# Side-chain replacements in a minibinder against a DUF1572 protein

The target is a bacterial DUF1572 domain-containing protein.

Target sequence: MDPNLDQAFLKYSAEKLTQLAGRIEQCLTMLNEEQIWARGTDNENAIANLVLHLCGNVRQWIVSGVGNRPDARERDKEFAARSGVSGADLIARLSGTVQEAVATIQPLTSQQMAEMRTIQGYSGTVMEAIYHVVEHFSMHTGQILFATKMLTGADLGFYKHLRTAAAPHRETTP

Starting binder sequence: MSAYEEVRSIMYKYAAQGGSDEDQKKFFDEFEEVAEREGLSPEEIKKIFYTVLFEVIAEMGFQ

This is the structural model for those sequences.
Amino acid sequence: MDPNLDQAFLKYSAEKLTQLAGRIEQCLTMLNEEQIWARGTDNENAIANLVLHLCGNVRQWIVSGVGNRPDARERDKEFAARSGVSGADLIARLSGTVQEAVATIQPLTSQQMAEMRTIQGYSGTVMEAIYHVVEHFSMHTGQILFATKMLTGADLGFYKHLRTAAAPHRETTP
Amino acid sequence: MSAYEEVRSIMYKYAAQGGSDEDQKKFFDEFEEVAEREGLSPEEIKKIFYTVLFEVIAEMGFQ
Repeated sequence: MDPNLDQAFLKYSAEKLTQLAGRIEQCLTMLNEEQIWARGTDNENAIANLVLHLCGNVRQWIVSGVGNRPDARERDKEFAARSGVSGADLIARLSGTVQEAVATIQPLTSQQMAEMRTIQGYSGTVMEAIYHVVEHFSMHTGQILFATKMLTGADLGFYKHLRTAAAPHRETTP
Repeated sequence: MSAYEEVRSIMYKYAAQGGSDEDQKKFFDEFEEVAEREGLSPEEIKKIFYTVLFEVIAEMGFQ
């Protein structure tokens, strides 16, 4: 293994996780409580579920799996949640989780990156676990960004524009 | 075509074009036209929007 490439991979992975978390946190500041828990059907994940899921994935794969700490993840609770966590709480959890993950990967050596781990029933190297986390984080970031853009751009009081644009005149339908 | 199916088609079109701010405005303009034409209540408008949006998001996540 090339130590310069290994250190570049670790540095870039840490920077990417921090960057993506910042984008999600910005989204969360733009959304109200209704929007963070919005969903189409009960089987779909709200933005809040996706954020809890990211925190769980990062903790399980990086903090526990790469960092050799006990795995206490309760994945089903991430998706079952429907309330009880504010946008500010989500930001704090995501920021704290990513900071802990960055602290876990920054001191890794080339030898440690090649070590084998079994995480969530999958066997692979530490490097592969880091790659998985960044890839997974990026995919859910895209979902959250799109949802946030659509939710914050919505003005669903459509009929009011007809009354406001003209001088007062009757409007008989919503 | 139902109002739901029409709005879904419009959102997919918007997403396929890259989802710019201008495209997003066109989506909401077209959605408003559907809502007015079909006489949708505020509750129906919200339900259709959320149902379509989270359907589209879910498809982005499965590769």

All structures and effects on binding described here come from computation, with no measurement behind them.

1. The starting design is our first reference, and the first replacement is T51K, in binder helix 3, where the threonine only grazes target G40. No real change in binding is expected, so the reference stays. The lysine brushes target G40 and E44 without forming a salt bridge, which suggests that its charge finds little to do at this edge of the interface.

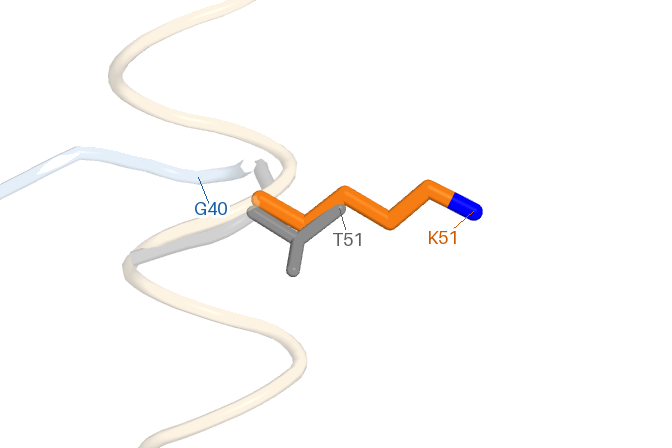
Close-up of T51K, with the old side chain in gray, the new one in orange and target G40 in blue. Here and below, any dashes link polar atoms that lie close in one sampled model; a bond that most other predictions lack is treated as absent in the text.

2. This mutant combines F28L, L40R and F49M. In helix 2, F28 lies against target M150, G153 and A154; loop residue L40 makes a backbone hydrogen bond to target Y159; and F49 in helix 3 covers target M150, A154 and L156. The set is expected to hurt badly and is dropped. L28 keeps only target G153, M49 keeps only target A154, and R40 has no lasting partner. A new salt bridge from binder K46 to target D155 apparently cannot compensate. Losing two rings around target M150 is a plausible cause, though the three replacements cannot be separated here.

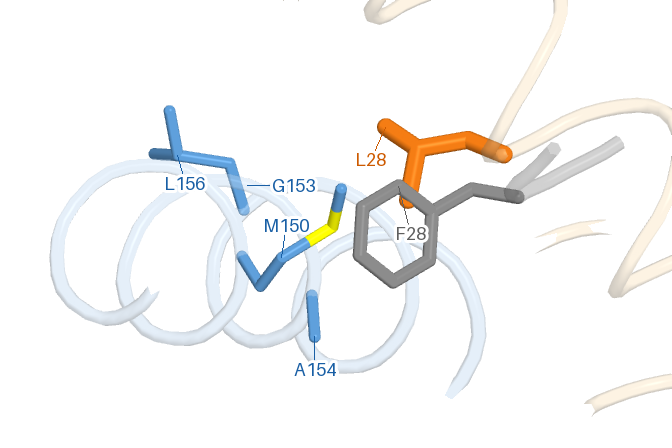
F28L, shown with target M150, G153, A154 and L156.

3. I57V shortens a helix 3 residue that rests on target Q143 and A147 and makes a backbone hydrogen bond to Q143. This is expected to help, and the mutant becomes the reference. Valine preserves all of those interactions, while binder I45 gains target Y159 and binder F62 gains target M139. Both side chains are hydrophobic and beta-branched, so removing one carbon may let the helix settle more comfortably without changing the chemistry of the contact.

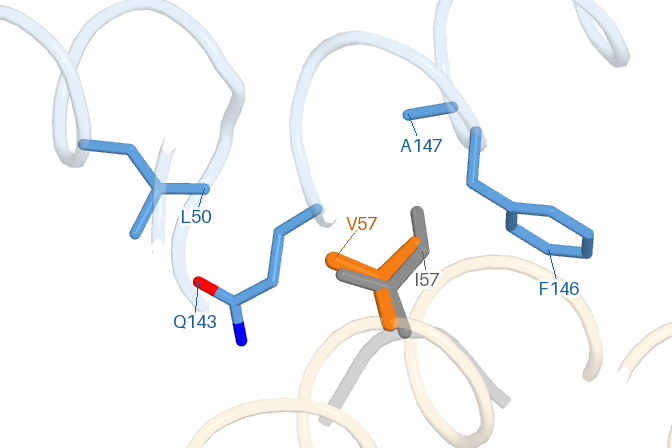
I57V among target L50, Q143, F146 and A147.

4. K46H, F54L and V57F all fall in helix 3. In the reference, K46 forms a salt bridge with target E34, F54 lies across target A38, R39 and E44, and V57 meets target Q143 and A147. Together they are expected to hurt a great deal, and none is kept. Histidine loses the salt bridge, L54 trades target E44 for G40, and binder Y50 leaves target A38. F57 actually touches more of the target, adding A46, I47 and L50. Its bulk could be disturbing the seating of the helix, but the other two replacements may contribute as well. More contacts need not mean a better fit.

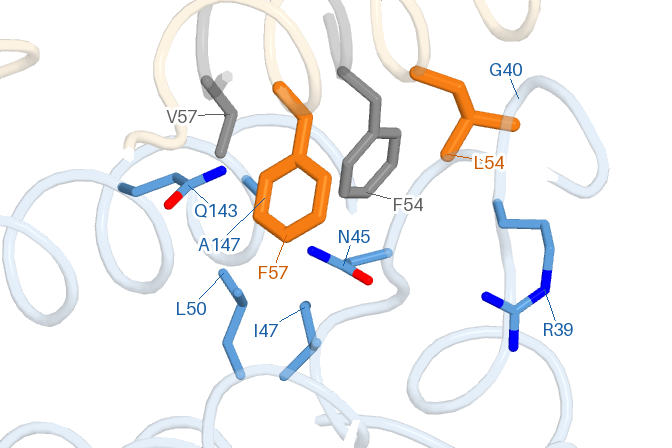
V57F and F54L, with target R39, G40, N45, I47, L50, Q143 and A147.

5. D21Q removes the charge from a helix 2 residue that forms a salt bridge with target K149. Predicted binding stays about level, and the reference keeps its aspartate. Glutamine finds no stable contact on the target, so the ion pair seems dispensable. That is common for salt bridges near solvent, where water competes well for both charges.

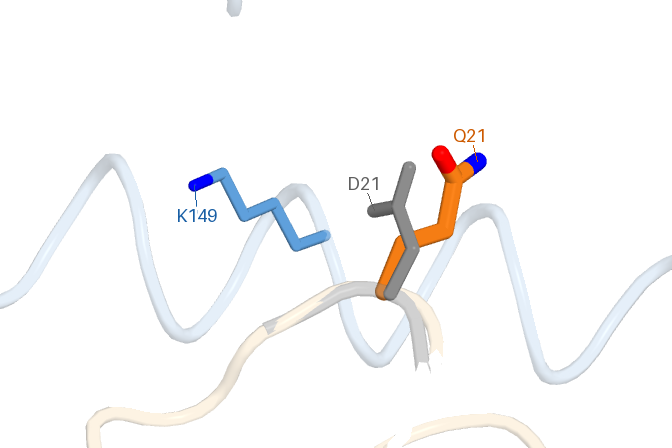
D21Q beside target K149.

6. Next come E32D in helix 2 and I45V and F62P in helix 3, where the old residues contact target F158, Y159 and M139, respectively. The combination is expected neither to help nor to hurt, and is not carried forward. D32 only skims target F158, V45 shifts onto that same ring, and P62 still reaches target M139. Binder V57 also picks up target F146. Proline usually disrupts a helix, but one residue from the end of the chain there is probably little left to disrupt.

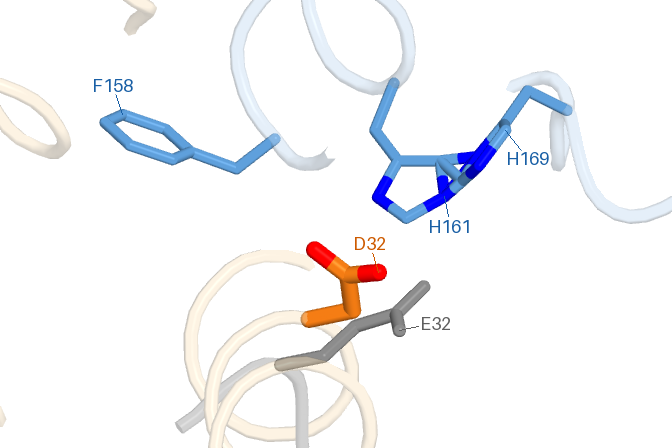
E32D, with target F158, H161 and H169.

7. E55N puts a neutral amide in helix 3, in place of a glutamate that lightly touches target E44. It is expected to make little difference, leaving the reference as it is. Asparagine makes the same faint contact, while binder V57 gains target F146 and binder I45 loses target Y159. Any repulsion between the two glutamates is presumably too weak for its removal to matter.

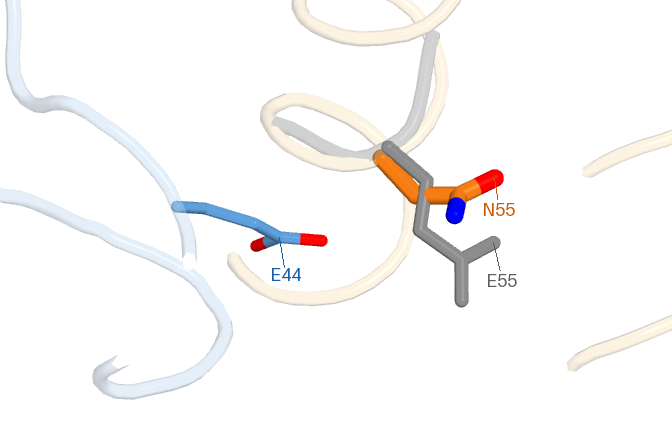
E55N near target E44.

8. P42I, L53M and G61Y span helix 3. P42 contacts target L162, L53 sits among target F146, M150 and L151, and G61 just reaches target M139 and Q143. These replacements are expected to hurt severely and are discarded. I42 has no steady partner, M53 exchanges target F146 for A147, and Y61 leans on target M139, which binder F62 no longer touches. The salt bridge from binder K46 to target E34 also goes. Changes at both ends suggest that the helix sits differently, perhaps because flexible methionine fits the central patch less well than leucine, but no single replacement can be blamed.

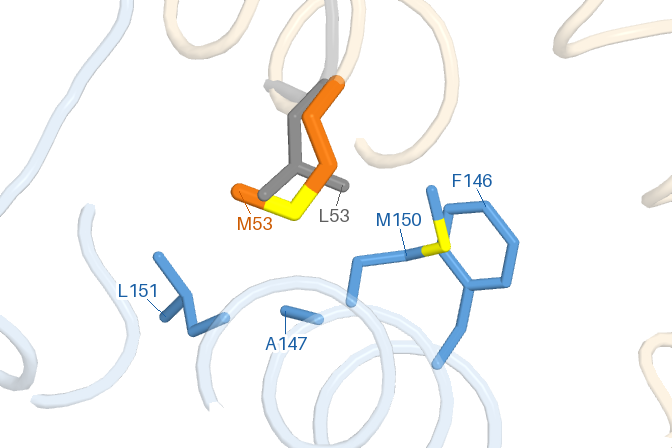
L53M against target F146, A147, M150 and L151.

9. T51Y places an aromatic ring where the helix 3 threonine makes glancing contact with target G40 and E44. Binding is expected to be much the same, and the reference is unchanged. The tyrosine does find a surface to lie on, target T41, but such a peripheral contact probably buries too little to count.

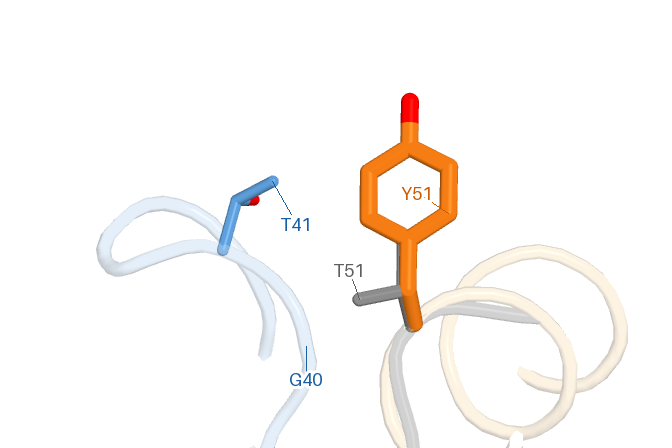
T51Y, with target G40 and T41.

10. F28L now appears alone. In the current reference, this helix 2 phenylalanine spreads over target M150, G153, A154 and F158. The expected effect is neutral, and F28 stays. Leucine holds only target A154, but its neighbors seem to take up the slack: binder Q24 gains target M150 and G153, and binder F31 gains target L156. The large predicted loss in mutant 2 therefore more likely comes from L40R, F49M or the combination, bearing in mind that the background now includes V57.

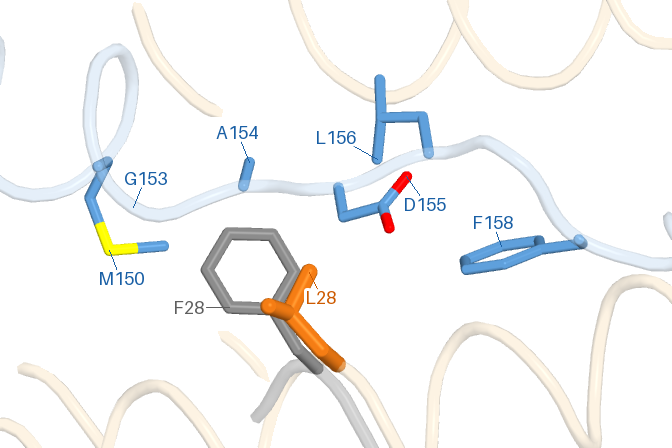
F28L, with target M150, G153, A154, D155, L156 and F158.

11. With T51R, arginine takes over from the helix 3 threonine that skirts target G40 and E44. The replacement is expected to help, and it joins I57V in the new reference. Arginine itself touches the same two residues just as lightly. Elsewhere, binder V57 gains target F146 and binder M11 loses target M150. These contacts do not explain the improvement, since the F146 contact also appears in neutral mutants. Positive charge alone is an unlikely answer too, given that lysine makes no predicted difference in mutant 1.

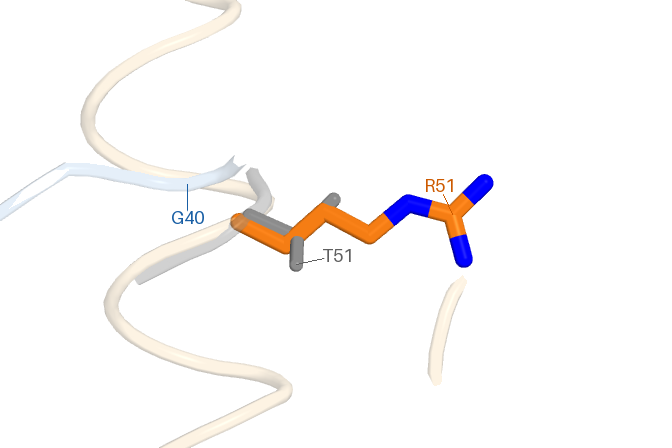
T51R next to target G40.

12. F49N swaps the helix 3 ring resting on target M150 and A154 for a small polar amide. We expect this to hurt greatly, so the phenylalanine is retained. Asparagine scarcely reaches target A154 and leaves M150 altogether. Binder L53 gains target A147, but binder V57 loses target F146. The likely problem is that an amide neither fills the space nor suits its nonpolar surroundings. A need for a large hydrophobic group here would also fit mutant 2, where methionine at this position fails to hold target M150.

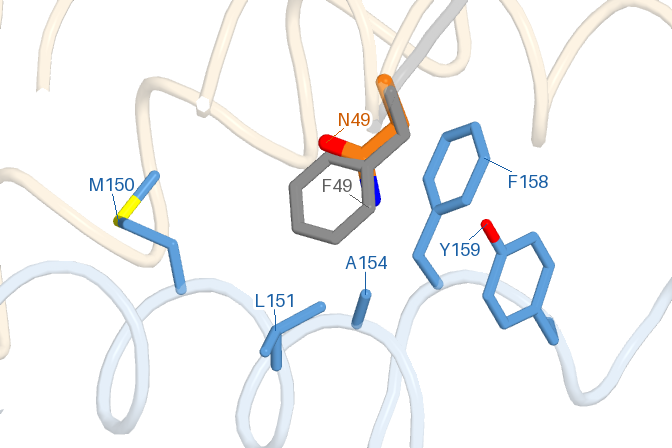
F49N, surrounded by target M150, L151, A154, F158 and Y159.

13. G61D adds an acidic side chain near the end of helix 3, where glycine has only marginal contact with target M139 and Q143. No appreciable gain or loss is expected, and the reference keeps glycine. The aspartate lies against target M139 and forms a hydrogen bond to Q143. That bond may do no more than repay the cost of stripping water from the carboxylate.

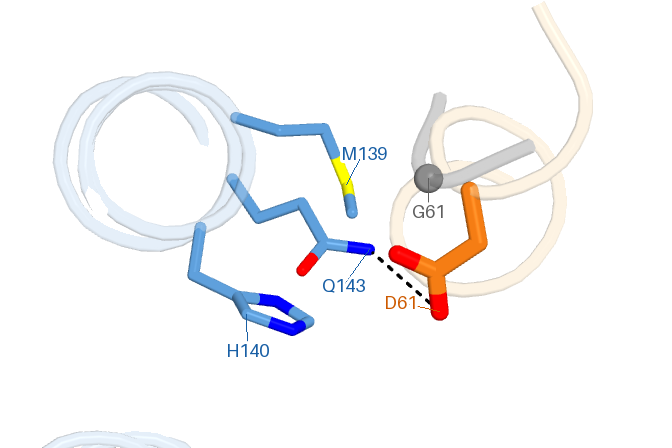
G61D, with target M139, H140 and Q143.

14. F27G removes the side chain of a helix 2 residue whose only target partner is M150. It is expected to hurt substantially and is not adopted. Glycine makes no lasting contact, and although binder M11 returns to target M150, binder Y50 loses a hydrogen bond to target E34. The effect is large for so small a footprint. The ring may also support the binder's own core, and glycine tends to destabilize helices, so both the fold and the interface could suffer.

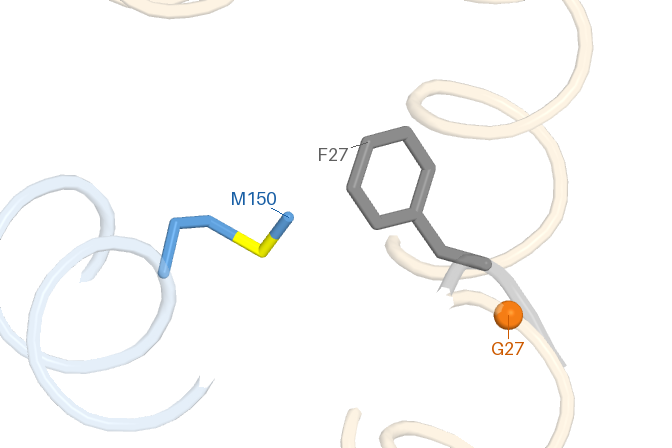
F27G beside target M150.

15. This mutant carries G19M in the loop between helices 1 and 2, E32V in helix 2 and E55S in helix 3. The old residues make only passing contact with target K149, G157 and E44, respectively. Together the three are expected to help, and all enter the reference. M19 reaches across target F146, K149 and M150, V32 meets target H161, and S55 remains on the fringe of target E44. Binder L53 also adds target A147. Broader hydrophobic coverage from positions 19 and 32 is a reasonable explanation, especially as removing the charge at 55 is neutral in mutant 7, but none of these replacements is tested alone.

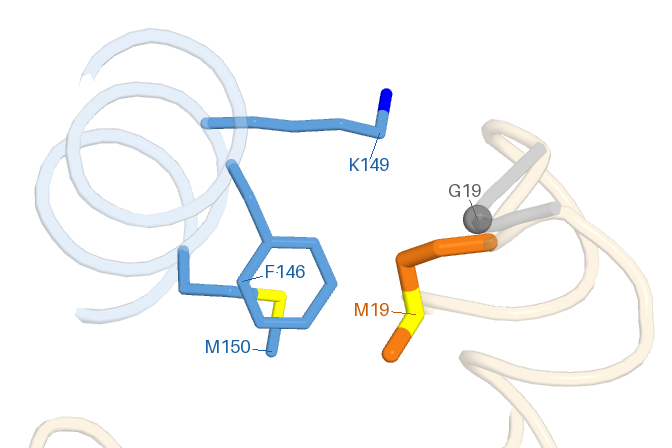
G19M, with target F146, K149 and M150.

16. V57Q introduces a longer, polar side chain in helix 3, where valine nestles against target Q143, F146 and A147. The change is expected to hurt, and valine stays. Glutamine preserves the contact and backbone hydrogen bond with target Q143 but gives up F146 and A147, while binder F28 loses target G157. Since the hydrogen bond survives, the loss probably lies in nonpolar packing. Taken with the isoleucine and phenylalanine variants, this points to a site that prefers a compact hydrophobic residue.

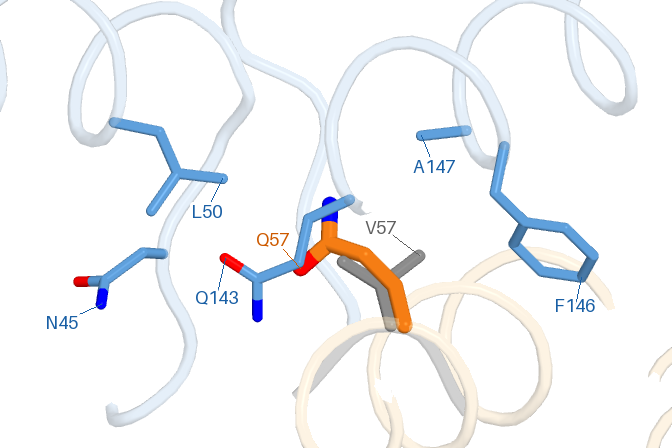
V57Q among target N45, L50, Q143, F146 and A147.

17. A58L enlarges a helix 3 alanine that only just touches target Q143. This is expected to hurt, so the reference stands. Leucine reaches target E44, bringing a greasy side chain up against a charged one. It may hinder hydration of the carboxylate or crowd the neighboring helix surface, though the contacts alone cannot settle the cause.

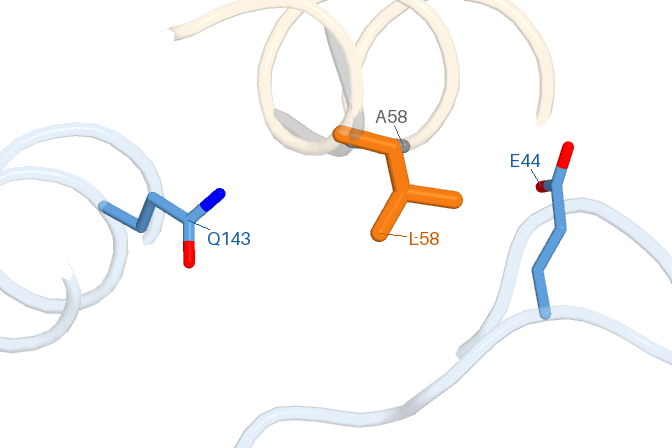
A58L, with target E44 and Q143.

The best design of the series is mutant 15, which carries G19M, E32V, T51R, E55S and I57V. It is predicted to bind far better than the starting design, and its interface is modelled with confidence.

Final binder sequence: MSAYEEVRSIMYKYAAQGMSDEDQKKFFDEFVEVAEREGLSPEEIKKIFYRVLFSVVAEMGFQ

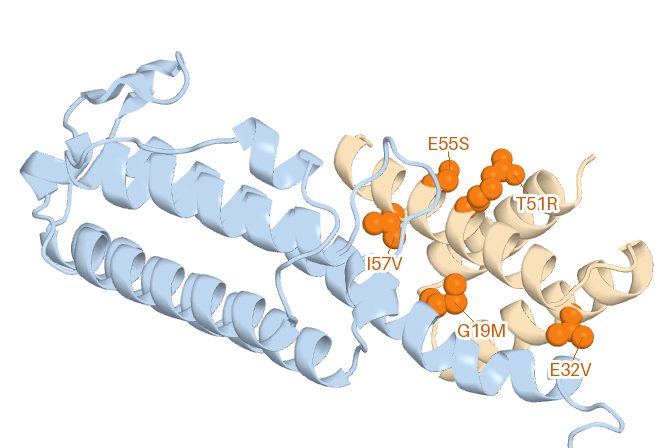
The whole final complex, with the target in pale blue, the binder in pale orange and the side chains that differ from the start as orange spheres.

What the predictions favor most is well-fitted hydrophobic coverage of the target surface formed by F146, A147, M150, L151, A154 and F158. The clearest evidence is for the binder's aromatic F27 and F49, since trading either for a small residue brings a large predicted loss, and for compact, nonpolar valine at 57. Binder L53 sits in the middle of this patch and is worth keeping, although it is only ever replaced alongside other residues. Binder M19 and V32 extend the nonpolar contact and are favored as a group with S55, while position 28 accepts either phenylalanine or leucine.

Around that center, the favored design keeps binder K46 and Y50 paired with target E34 and binder F54 against target A38 and R39, though their separate contributions are unknown. Arginine is preferred at binder position 51 for reasons the contacts leave open. A salt bridge from position 21 or a hydrogen bond from position 61 adds little predicted benefit. The things to avoid on the binder are stripping the rings from 27 and 49, placing a long polar or probably a bulky side chain at 57, and enlarging A58 to a leucine facing the target's acidic E44.